# A nanobody against the chaperone modulatory protein CbpM

## The starting design and its site

The starting design was a 120-residue nanobody (VHH) that sat across a helix and the following loop of the chaperone modulatory protein CbpM from Thiomonas. No experiments stand behind the structures or binding outcomes described here; both were computed.

Target sequence: MNAPSNANAAPLVGVVLEEQIDITVDQVCALCRVERTQIVHLVEEGVIDPMQPASAVAQWRFSGEALARARRAVRLQRELELNPAAAALVLDLLDEIAALREALRR

Starting nanobody: QVQLQESGGGLVQPGGSLRLSCAASGFTFDLPLMSWVRQAPGEGREWVSSIFWGTGRTYYADSVKGRFTIARDNVKNTLYLLMDSLKSDDTAVYYCAREEVLPSGSIDSWGQGTQVTVSS

Structure prediction before any mutation:
């Protein structure tokens, strides 16, 4: 029996939690409601990267920023029926647009 | 079924270079991640480098970054490891491996390995 159960009871807290916790592939899958192969496709296309690459997918760990990006990618794929490569391109373009808009406000 | 056969190992002096090859067949899966793994005498297996076959996206262990290059040739269905600036610590049997992406996440295919020996 595991004495500390705080991890099992920890609430999902938006951006702060995602930035501070190493996240397994299975956790990303559960939070995005996708299969492991879909997360591997996102890594293959460079949408997200594991924090420490390794040969075994089960050993991959992701940042909260990677989780947030995966959620956006999955949403784009569902809403626009995009394959992973197209979702990667769209996300890159949206990042560029946001950066340009921020630069213009300055 | 995936079948893997490594070649290109040998004896080389420190600072030398080698190119390892791995002939791969049976690639029918959507997301093959191919890896080089090495095992020095009396030690466990150590991951060296990986490549996604479809996109060519690569990853390297810190111990080899900048010295080793993983590559693949889709036409010849062959995985390569270009090793430069070899050190005695690189002495090992080198295996190519394919990781099954399914929920098990285990390596499901290995070659027989090729010996790399770095000595003066």
């Amino acid at each position: 029996m595991n004495a500390p159960s705080n991890a099992n009871a920890a609430p999902l807290v938006g951006v702060v939690l995602e930035e501070q916790i190493d996240i397994t592939v299975d956790q990303v899958c559960a939070l995005c409601r996708v299969e492991r192969t879909q997360i591997v496709h996102l890594v293959e296309e460079g949408v997200i990267d594991p924090m420490q690459p390794a040969s075994a997918v089960a050993q991959w760990r992701f940042s909260g920023e990677a989780l947030a990006r995966a959620r956006r990618a999955v949403r784009l794929q569902r809403e626009l029926e995009l394959n992973p490569a197209a979702a990667a391109l769209v996300l890159d373009l949206l990042d560029e647009i946001a950066a340009l808009r921020e630069a213009l406000r300055r | 079924q995936v079948q893997l056969q490594e070649s290109g190992g040998g004896l080389v002096q420190p600072g030398g270079s080698l190119r390892l090859s791995c002939a791969a067949s049976g690639f029918t899966f959507d997301l093959p991640l191919m890896s080089w793994v090495r095992q020095a005498p009396g030690e466990g297996r150590e991951w060296v480098s990986s490549i996604f076959w479809g996109t060519g996206r690569t990853y390297y262990a810190d111990s080899v970054k900048g010295r080793f290059t993983i590559a693949r040739d889709n036409v010849k269905n062959t995985l390569y490891l270009l090793m430069d600036s070899l050190k005695s610590d690189d002495t090992a049997v080198y295996y190519c491996a394919r990781e099954e992406v399914l929920p098990s996440g285990s390596i499901d295919s290995w070659g027989q390995g090729t010996q790399v020996t770095v000595s003066s």

Numbering is sequential along each chain and follows no antibody scheme. Binder Leu31 (CDR1), Phe52 (CDR2) and Val101 (CDR3) gathered around target Val40 on the helix, while binder Thr55 hydrogen-bonded to the backbone of target Glu44. Binder Arg57 and Tyr59 both engaged target Asp49 in the loop. Further along, the binder's framework Trp47 and CDR3 Glu99 covered target Pro53 to Val57.

Each mutant was made from, and compared with, the best design so far, called the parent sequence.

## CDR2 and its neighbours

Ser35Tyr with Arg57His left the binder's predicted hold on the target far looser. Binder Ser35 had only grazed target Ser55, whereas Arg57 had rested on target Gly46 and formed a salt bridge with Asp49. The mutant could not be placed reliably. Histidine, shorter and mostly neutral, may have lost the bridge, or tyrosine may have crowded the interface.

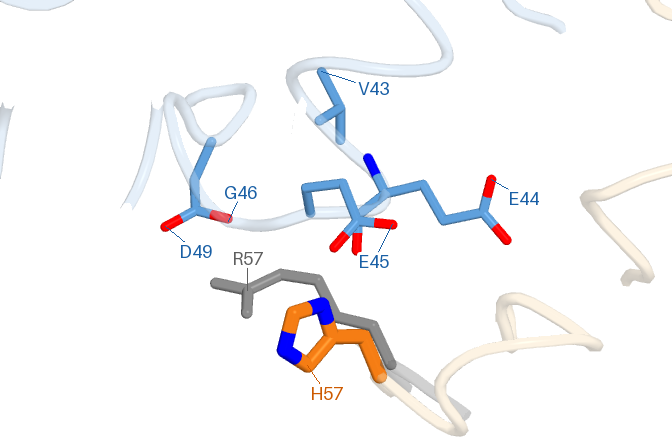
Arg57His is shown with the old side chain in gray, the new one in orange, and target residues including Gly46 and Asp49 in blue. These views use one predicted model apiece and draw its polar contacts as dashes; the text goes by what most predictions agree on, which may be fewer bonds.

With Leu31His and Tyr59Val, computed affinity worsened sharply. Binder Leu31 had lain against target Thr37, Val40 and His41, and binder Tyr59 had hydrogen-bonded to target Asp49 while covering Pro50 and Pro53. No dependable complex emerged, and either the added polarity or the missing ring could have been responsible.

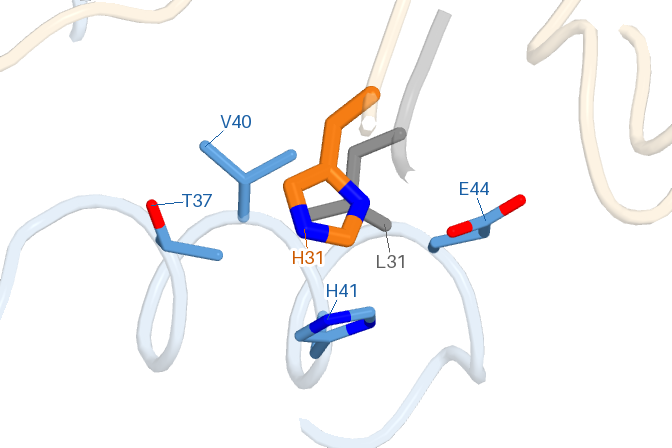
Leu31His is shown beside target Thr37, Val40, His41 and Glu44.

Gly54Asn, Arg57Gly and Ser104Leu together seemed to diminish predicted affinity greatly. Binder Gly54 and Ser104 had only brushed target Glu44 and Arg36, respectively. The mutant's position was uncertain, but glycine cannot form a salt bridge with target Asp49, making Arg57Gly a plausible cause.

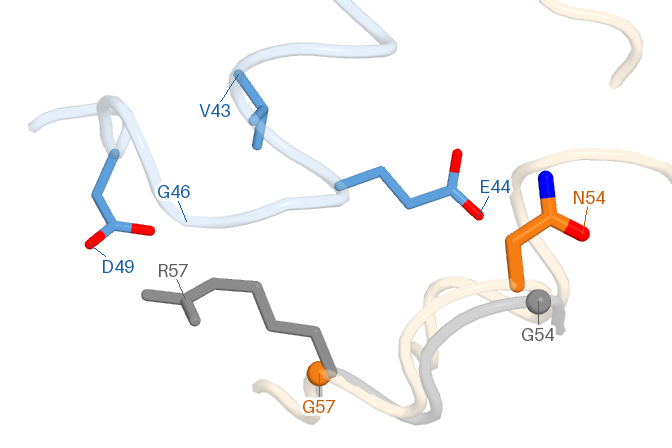
Arg57Gly and Gly54Asn are overlaid on the parent's pose near target Glu44, Gly46 and Asp49.

When Phe52Ile alone was engineered into the binder, the target was predicted to find it a far looser partner. The ring had nestled among target Val40, Val43, Glu44 and Trp60, and isoleucine gave no convincing arrangement. Since both residues are hydrophobic, this patch probably needed the breadth and flatness of the ring.

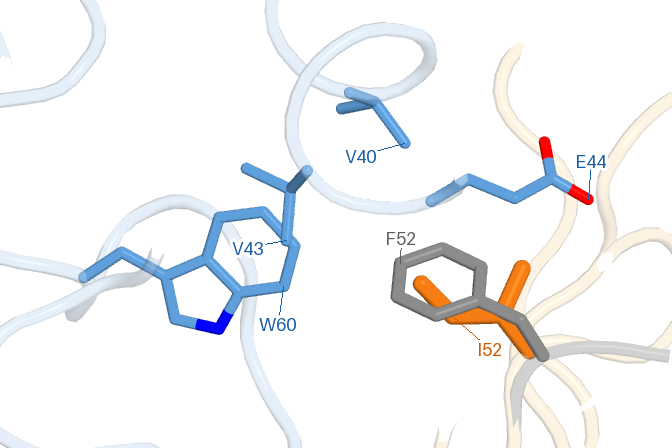
Phe52Ile is overlaid on the parent's pose among target Val40, Val43, Glu44 and Trp60.

Ser35Pro with Thr55Glu made the nanobody bind far worse in the prediction. Binder Thr55 had both touched target Glu44 and bonded to its backbone; the mutant's contacts could not be assigned. A glutamate there might repel target Glu44, while proline might distort the binder strand at position 35.

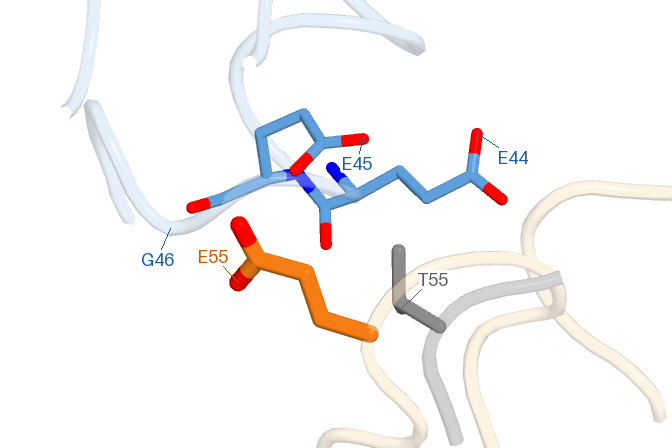
Thr55Glu is overlaid on the parent's pose beside target Glu44, Glu45 and Gly46.

Phe52Ile, Thr55Ser and Arg57Lys left the modelled hold far looser. Serine kept a hydroxyl for target Glu44 and lysine a charge for target Asp49, yet no trustworthy placement resulted. Phe52Ile had been very damaging alone, so this mutant said little about the other two mutations.

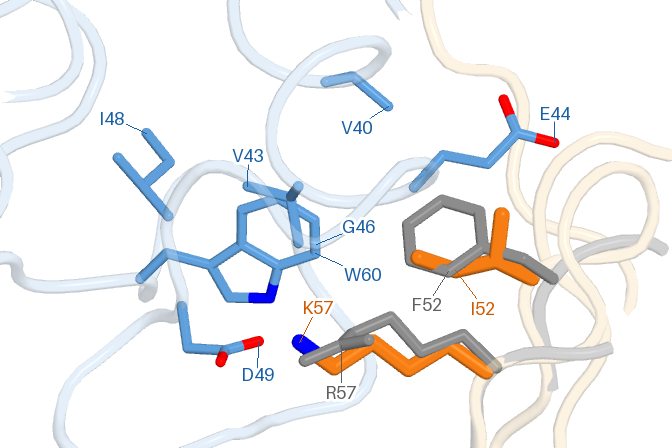
Phe52Ile and Arg57Lys are overlaid on the parent's pose near target Val40, Asp49 and Trp60.

With Leu33Ile and Arg57Asn, predicted affinity fell steeply. Binder Leu33 had made only glancing contact with target Ser55 and Trp60. The new interface was unresolved, but short, neutral asparagine was probably a poor substitute for arginine opposite target Asp49.

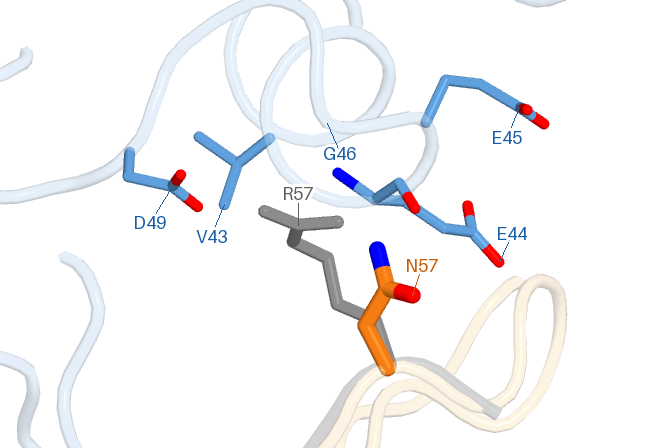
Arg57Asn is overlaid on the parent's pose near target Gly46 and Asp49.

Thr55Arg with Arg57Asn appeared to diminish computed affinity severely, and no clear binding mode was found. The pair removed the hydroxyl facing target Glu44 and the charge facing target Asp49. An arginine two positions earlier apparently could not compensate, and the starting design remained the parent sequence.

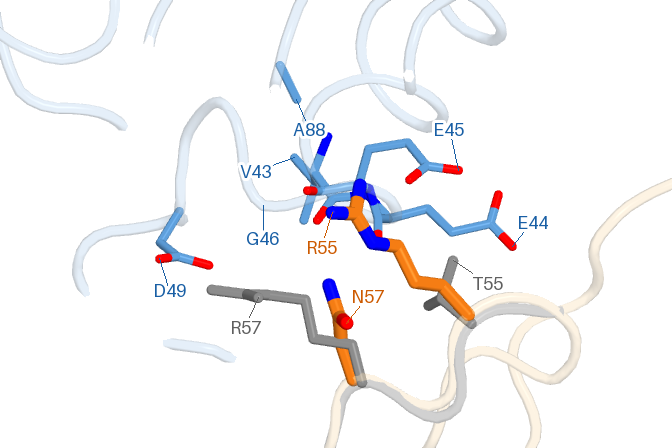
Thr55Arg and Arg57Asn are overlaid on the parent's pose near target Glu44, Glu45 and Asp49.

## CDR3 and the contacts along the helix

Once Asp30Gly and Val101Ile were introduced, the target was expected to find the nanobody a tighter partner. Binder Val101 had touched target Val40; isoleucine, one carbon larger, also reached target Val57. Binder Gly30 gave up a faint contact with target His41. Elsewhere, binder Pro103 settled against target Glu35 and Thr37, and binder Tyr59 against target Asp49, while binder Glu99 lost its hydrogen bond to the backbone of target Ala56. Better hydrophobic filling was a reasonable explanation, although neither mutation was tested alone. Both entered the parent sequence.

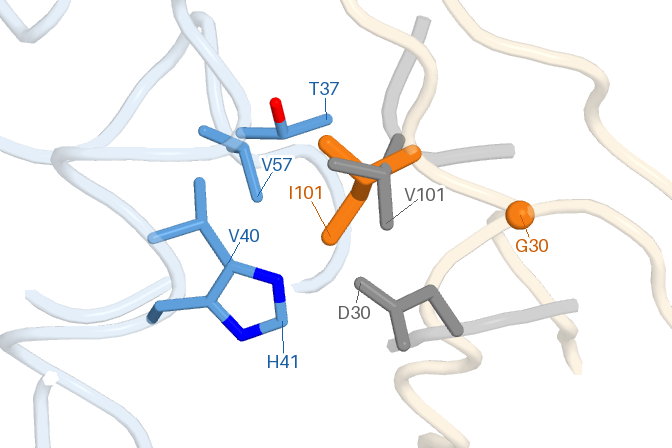
Val101Ile and Asp30Gly are shown with target Thr37, Val40, His41 and Val57.

Thr55His, Ile101Met and Pro103Asn made predicted binding far worse. All three original residues had contacted the target: at Glu44, at Val40 and Val57, and at Glu35 and Thr37, respectively. With three changes and no reliable structure, the damage could not be apportioned.

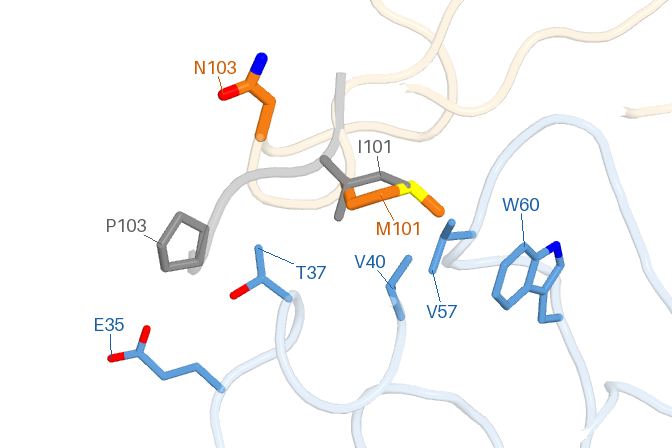
Ile101Met and Pro103Asn are overlaid on the parent's pose near target Glu35, Thr37, Val40 and Val57.

Thr58Ala with Leu102Asp left the computed hold looser. Binder position 58 made no lasting contact before or after, and Asp102 lost leucine's light touch on target Arg36 and Thr37. Binder Ile101 gained target Arg36, but binder Pro103 came away from target Glu35 and Thr37, suggesting an unfavorable shift of CDR3.

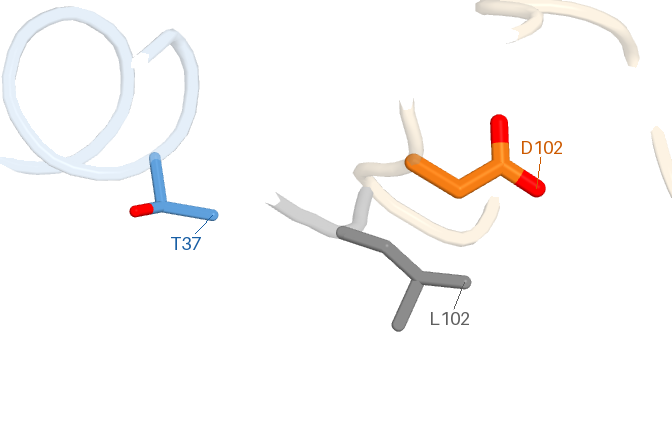
Leu102Asp is shown beside target Thr37.

With Thr55Asn, Ile101Lys and Gly105Gln, modelled affinity worsened greatly, and the binder could not be positioned with confidence. Lysine brought a charge to a site between target Val40 and Val57, which was probably costly. The other mutations may have disturbed the hydrogen bonds from binder Thr55 to target Glu44 and from the binder's Gly105 backbone to target Arg36.

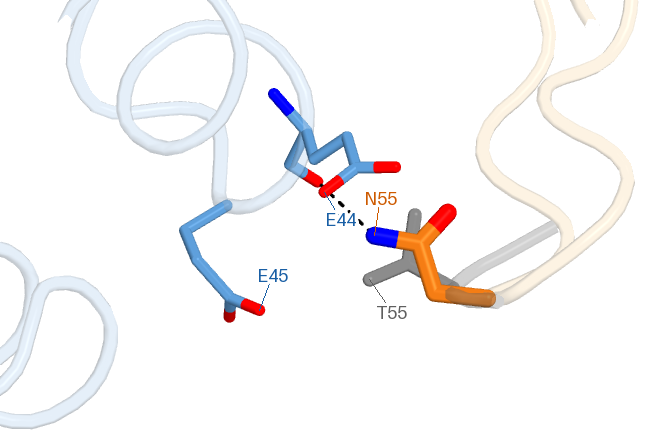
Thr55Asn is shown beside target Glu44 and Glu45.

Leu31Val, Gly54His and Pro103Gln seemed to diminish predicted affinity. Binder Val31 kept target Val40 but exchanged His41 for Glu44, and binder His54, like glycine, scarcely reached that glutamate. Binder Gln103 lost proline's contacts with target Glu35 and Thr37, although binder Leu102 picked up Thr37. Binder Phe52 also slipped off target Val40, and binder Ser35 off target Ser55, so poorer overall packing may have been to blame.

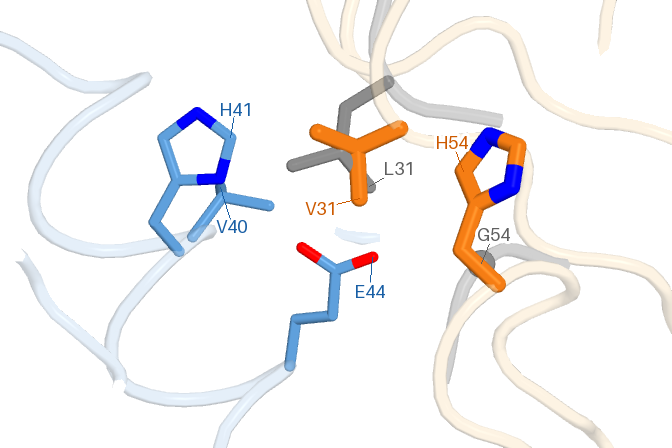
Leu31Val and Gly54His are shown with target Val40, His41 and Glu44.

## The polar contacts

When Tyr59Val alone was built in, the nanobody became a far looser predicted partner. Tyrosine had hydrogen-bonded to target Asp49 and lain against Asp49, Pro50 and Pro53; valine yielded no credible complex. The loop probably needed the ring, its hydroxyl or both, and this loss could by itself account for the earlier result with Leu31His.

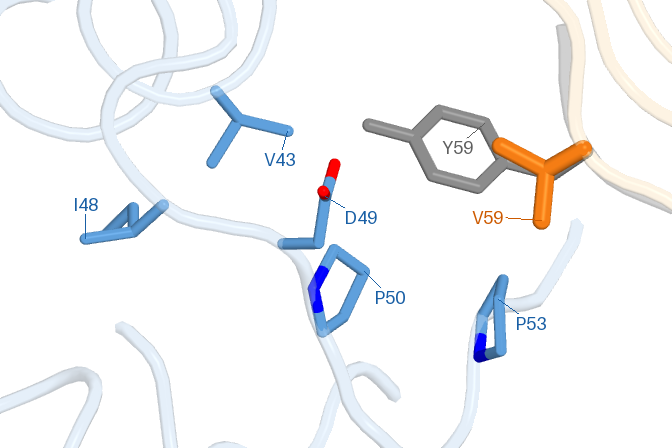
Tyr59Val is overlaid on the parent's pose near target Asp49, Pro50 and Pro53.

Gly54Ser with Ser106Val made computed binding worse. Binder Ser54 turned a marginal contact with target Glu44 into a hydrogen bond, and binder Val106, like serine, only skimmed target Arg36. However, binder Pro103 lost target Glu35 and Thr37, which may have outweighed the new bond.

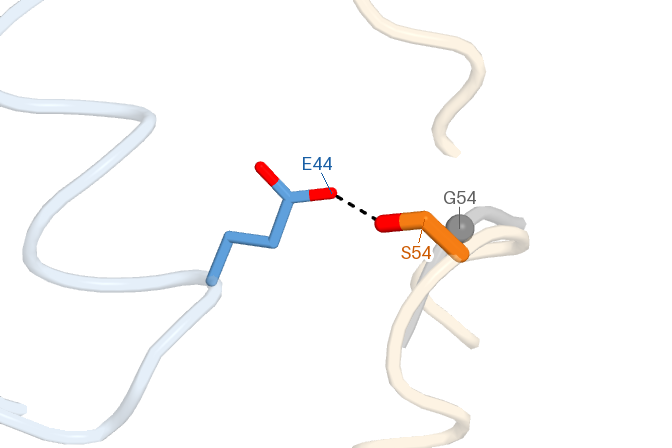
Gly54Ser is shown beside target Glu44.

Thr55Lys with Glu99His left the predicted hold much looser, with no well-defined binding geometry. Binder Glu99 had rested on target Ala56 and Val57 and bonded to the latter's backbone, as binder Thr55 had to that of target Glu44. Such bonds demand precise reach, which the replacements may have lacked.

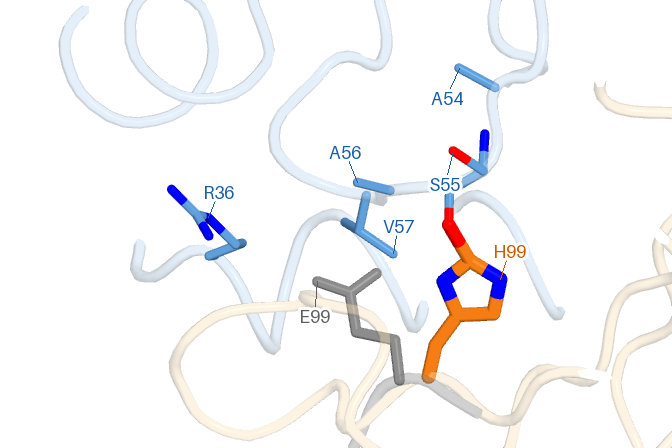
Glu99His is shown with target Arg36 and Ala54 to Val57.

## The rim of the interface

With Pro32Ser, Gly54Ser and Leu102Asp, predicted affinity improved. Binder Ser54 again hydrogen-bonded to target Glu44, binder Asp102 only grazed target Thr37, and position 32 had no persistent contact in either form. Binder Ile101 gained target Arg36, while binder Pro103 lost target Glu35 but kept Thr37.

Gly54Ser and Leu102Asp had each appeared in a poorer mutant, so their effects could not be judged apart from their companions. Retaining the contact with target Thr37 may have helped, as may a more flexible CDR1. All three mutations joined the parent sequence.

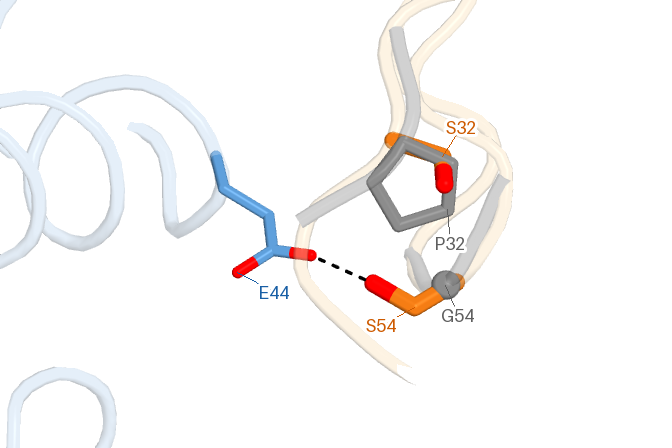
Gly54Ser and Pro32Ser are shown with target Glu44.

Asp108Ser seemed to enhance predicted affinity and was carried forward. Neither side chain made steady contact with the target, so the contacts did not explain the gain.

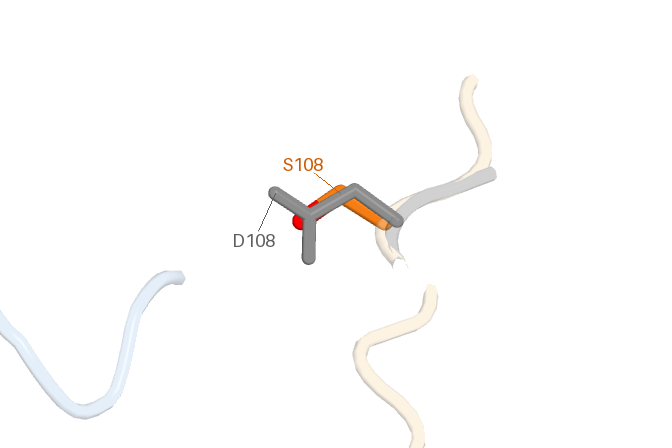
Asp108Ser is shown with no target residue close enough to be drawn.

## The complete interface

The best design combined Asp30Gly, Pro32Ser, Gly54Ser, Val101Ile, Leu102Asp and Asp108Ser. It was predicted to bind far better than the starting design, although confidence in its modelled interface was only moderate.

Final nanobody: QVQLQESGGGLVQPGGSLRLSCAASGFTFGLSLMSWVRQAPGEGREWVSSIFWSTGRTYYADSVKGRFTIARDNVKNTLYLLMDSLKSDDTAVYYCAREEIDPSGSISSWGQGTQVTVSS

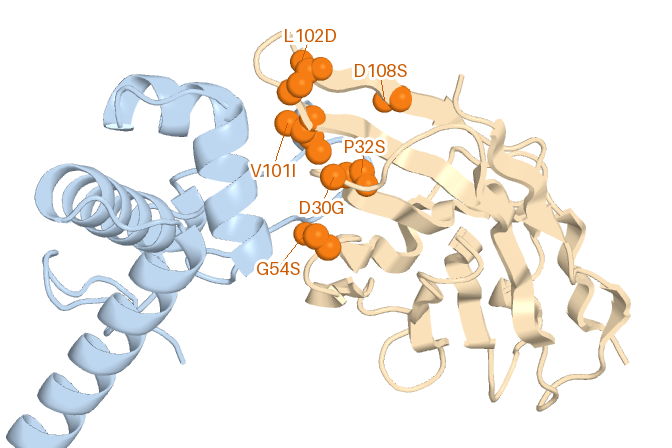
The final complex is shown with the target in pale blue, the binder in pale orange and the side chains that differ from the start as orange spheres.

## What CbpM wants from a binder

The predictions most clearly favored two aromatic binder residues, each tested by a single mutation: Phe52 on the target's Val40, Val43 and Trp60 patch, and Tyr59 along target Asp49, Pro50 and Pro53. They also favored binder Arg57 opposite target Asp49 and binder Thr55 at the backbone of target Glu44. Every replacement of these two fared far worse, though always alongside other mutations.

Around this core, the favored binder placed hydrophobic Leu31 and Ile101 on target Val40, Pro103 on target Thr37, and the never-varied Trp47 on target Pro53 to Ser55. Hydrogen bonds ran from binder Ser54 to target Glu44, binder Glu99 to the backbone of target Val57, and binder Ser106 to target Arg36.

The predictions argued against trading either tested ring for a smaller branched side chain and, less directly, against breaking the salt bridge, placing a charge at binder position 101 or pulling binder Pro103 off the target. They favored keeping the CDR2 core intact and making modest changes around it.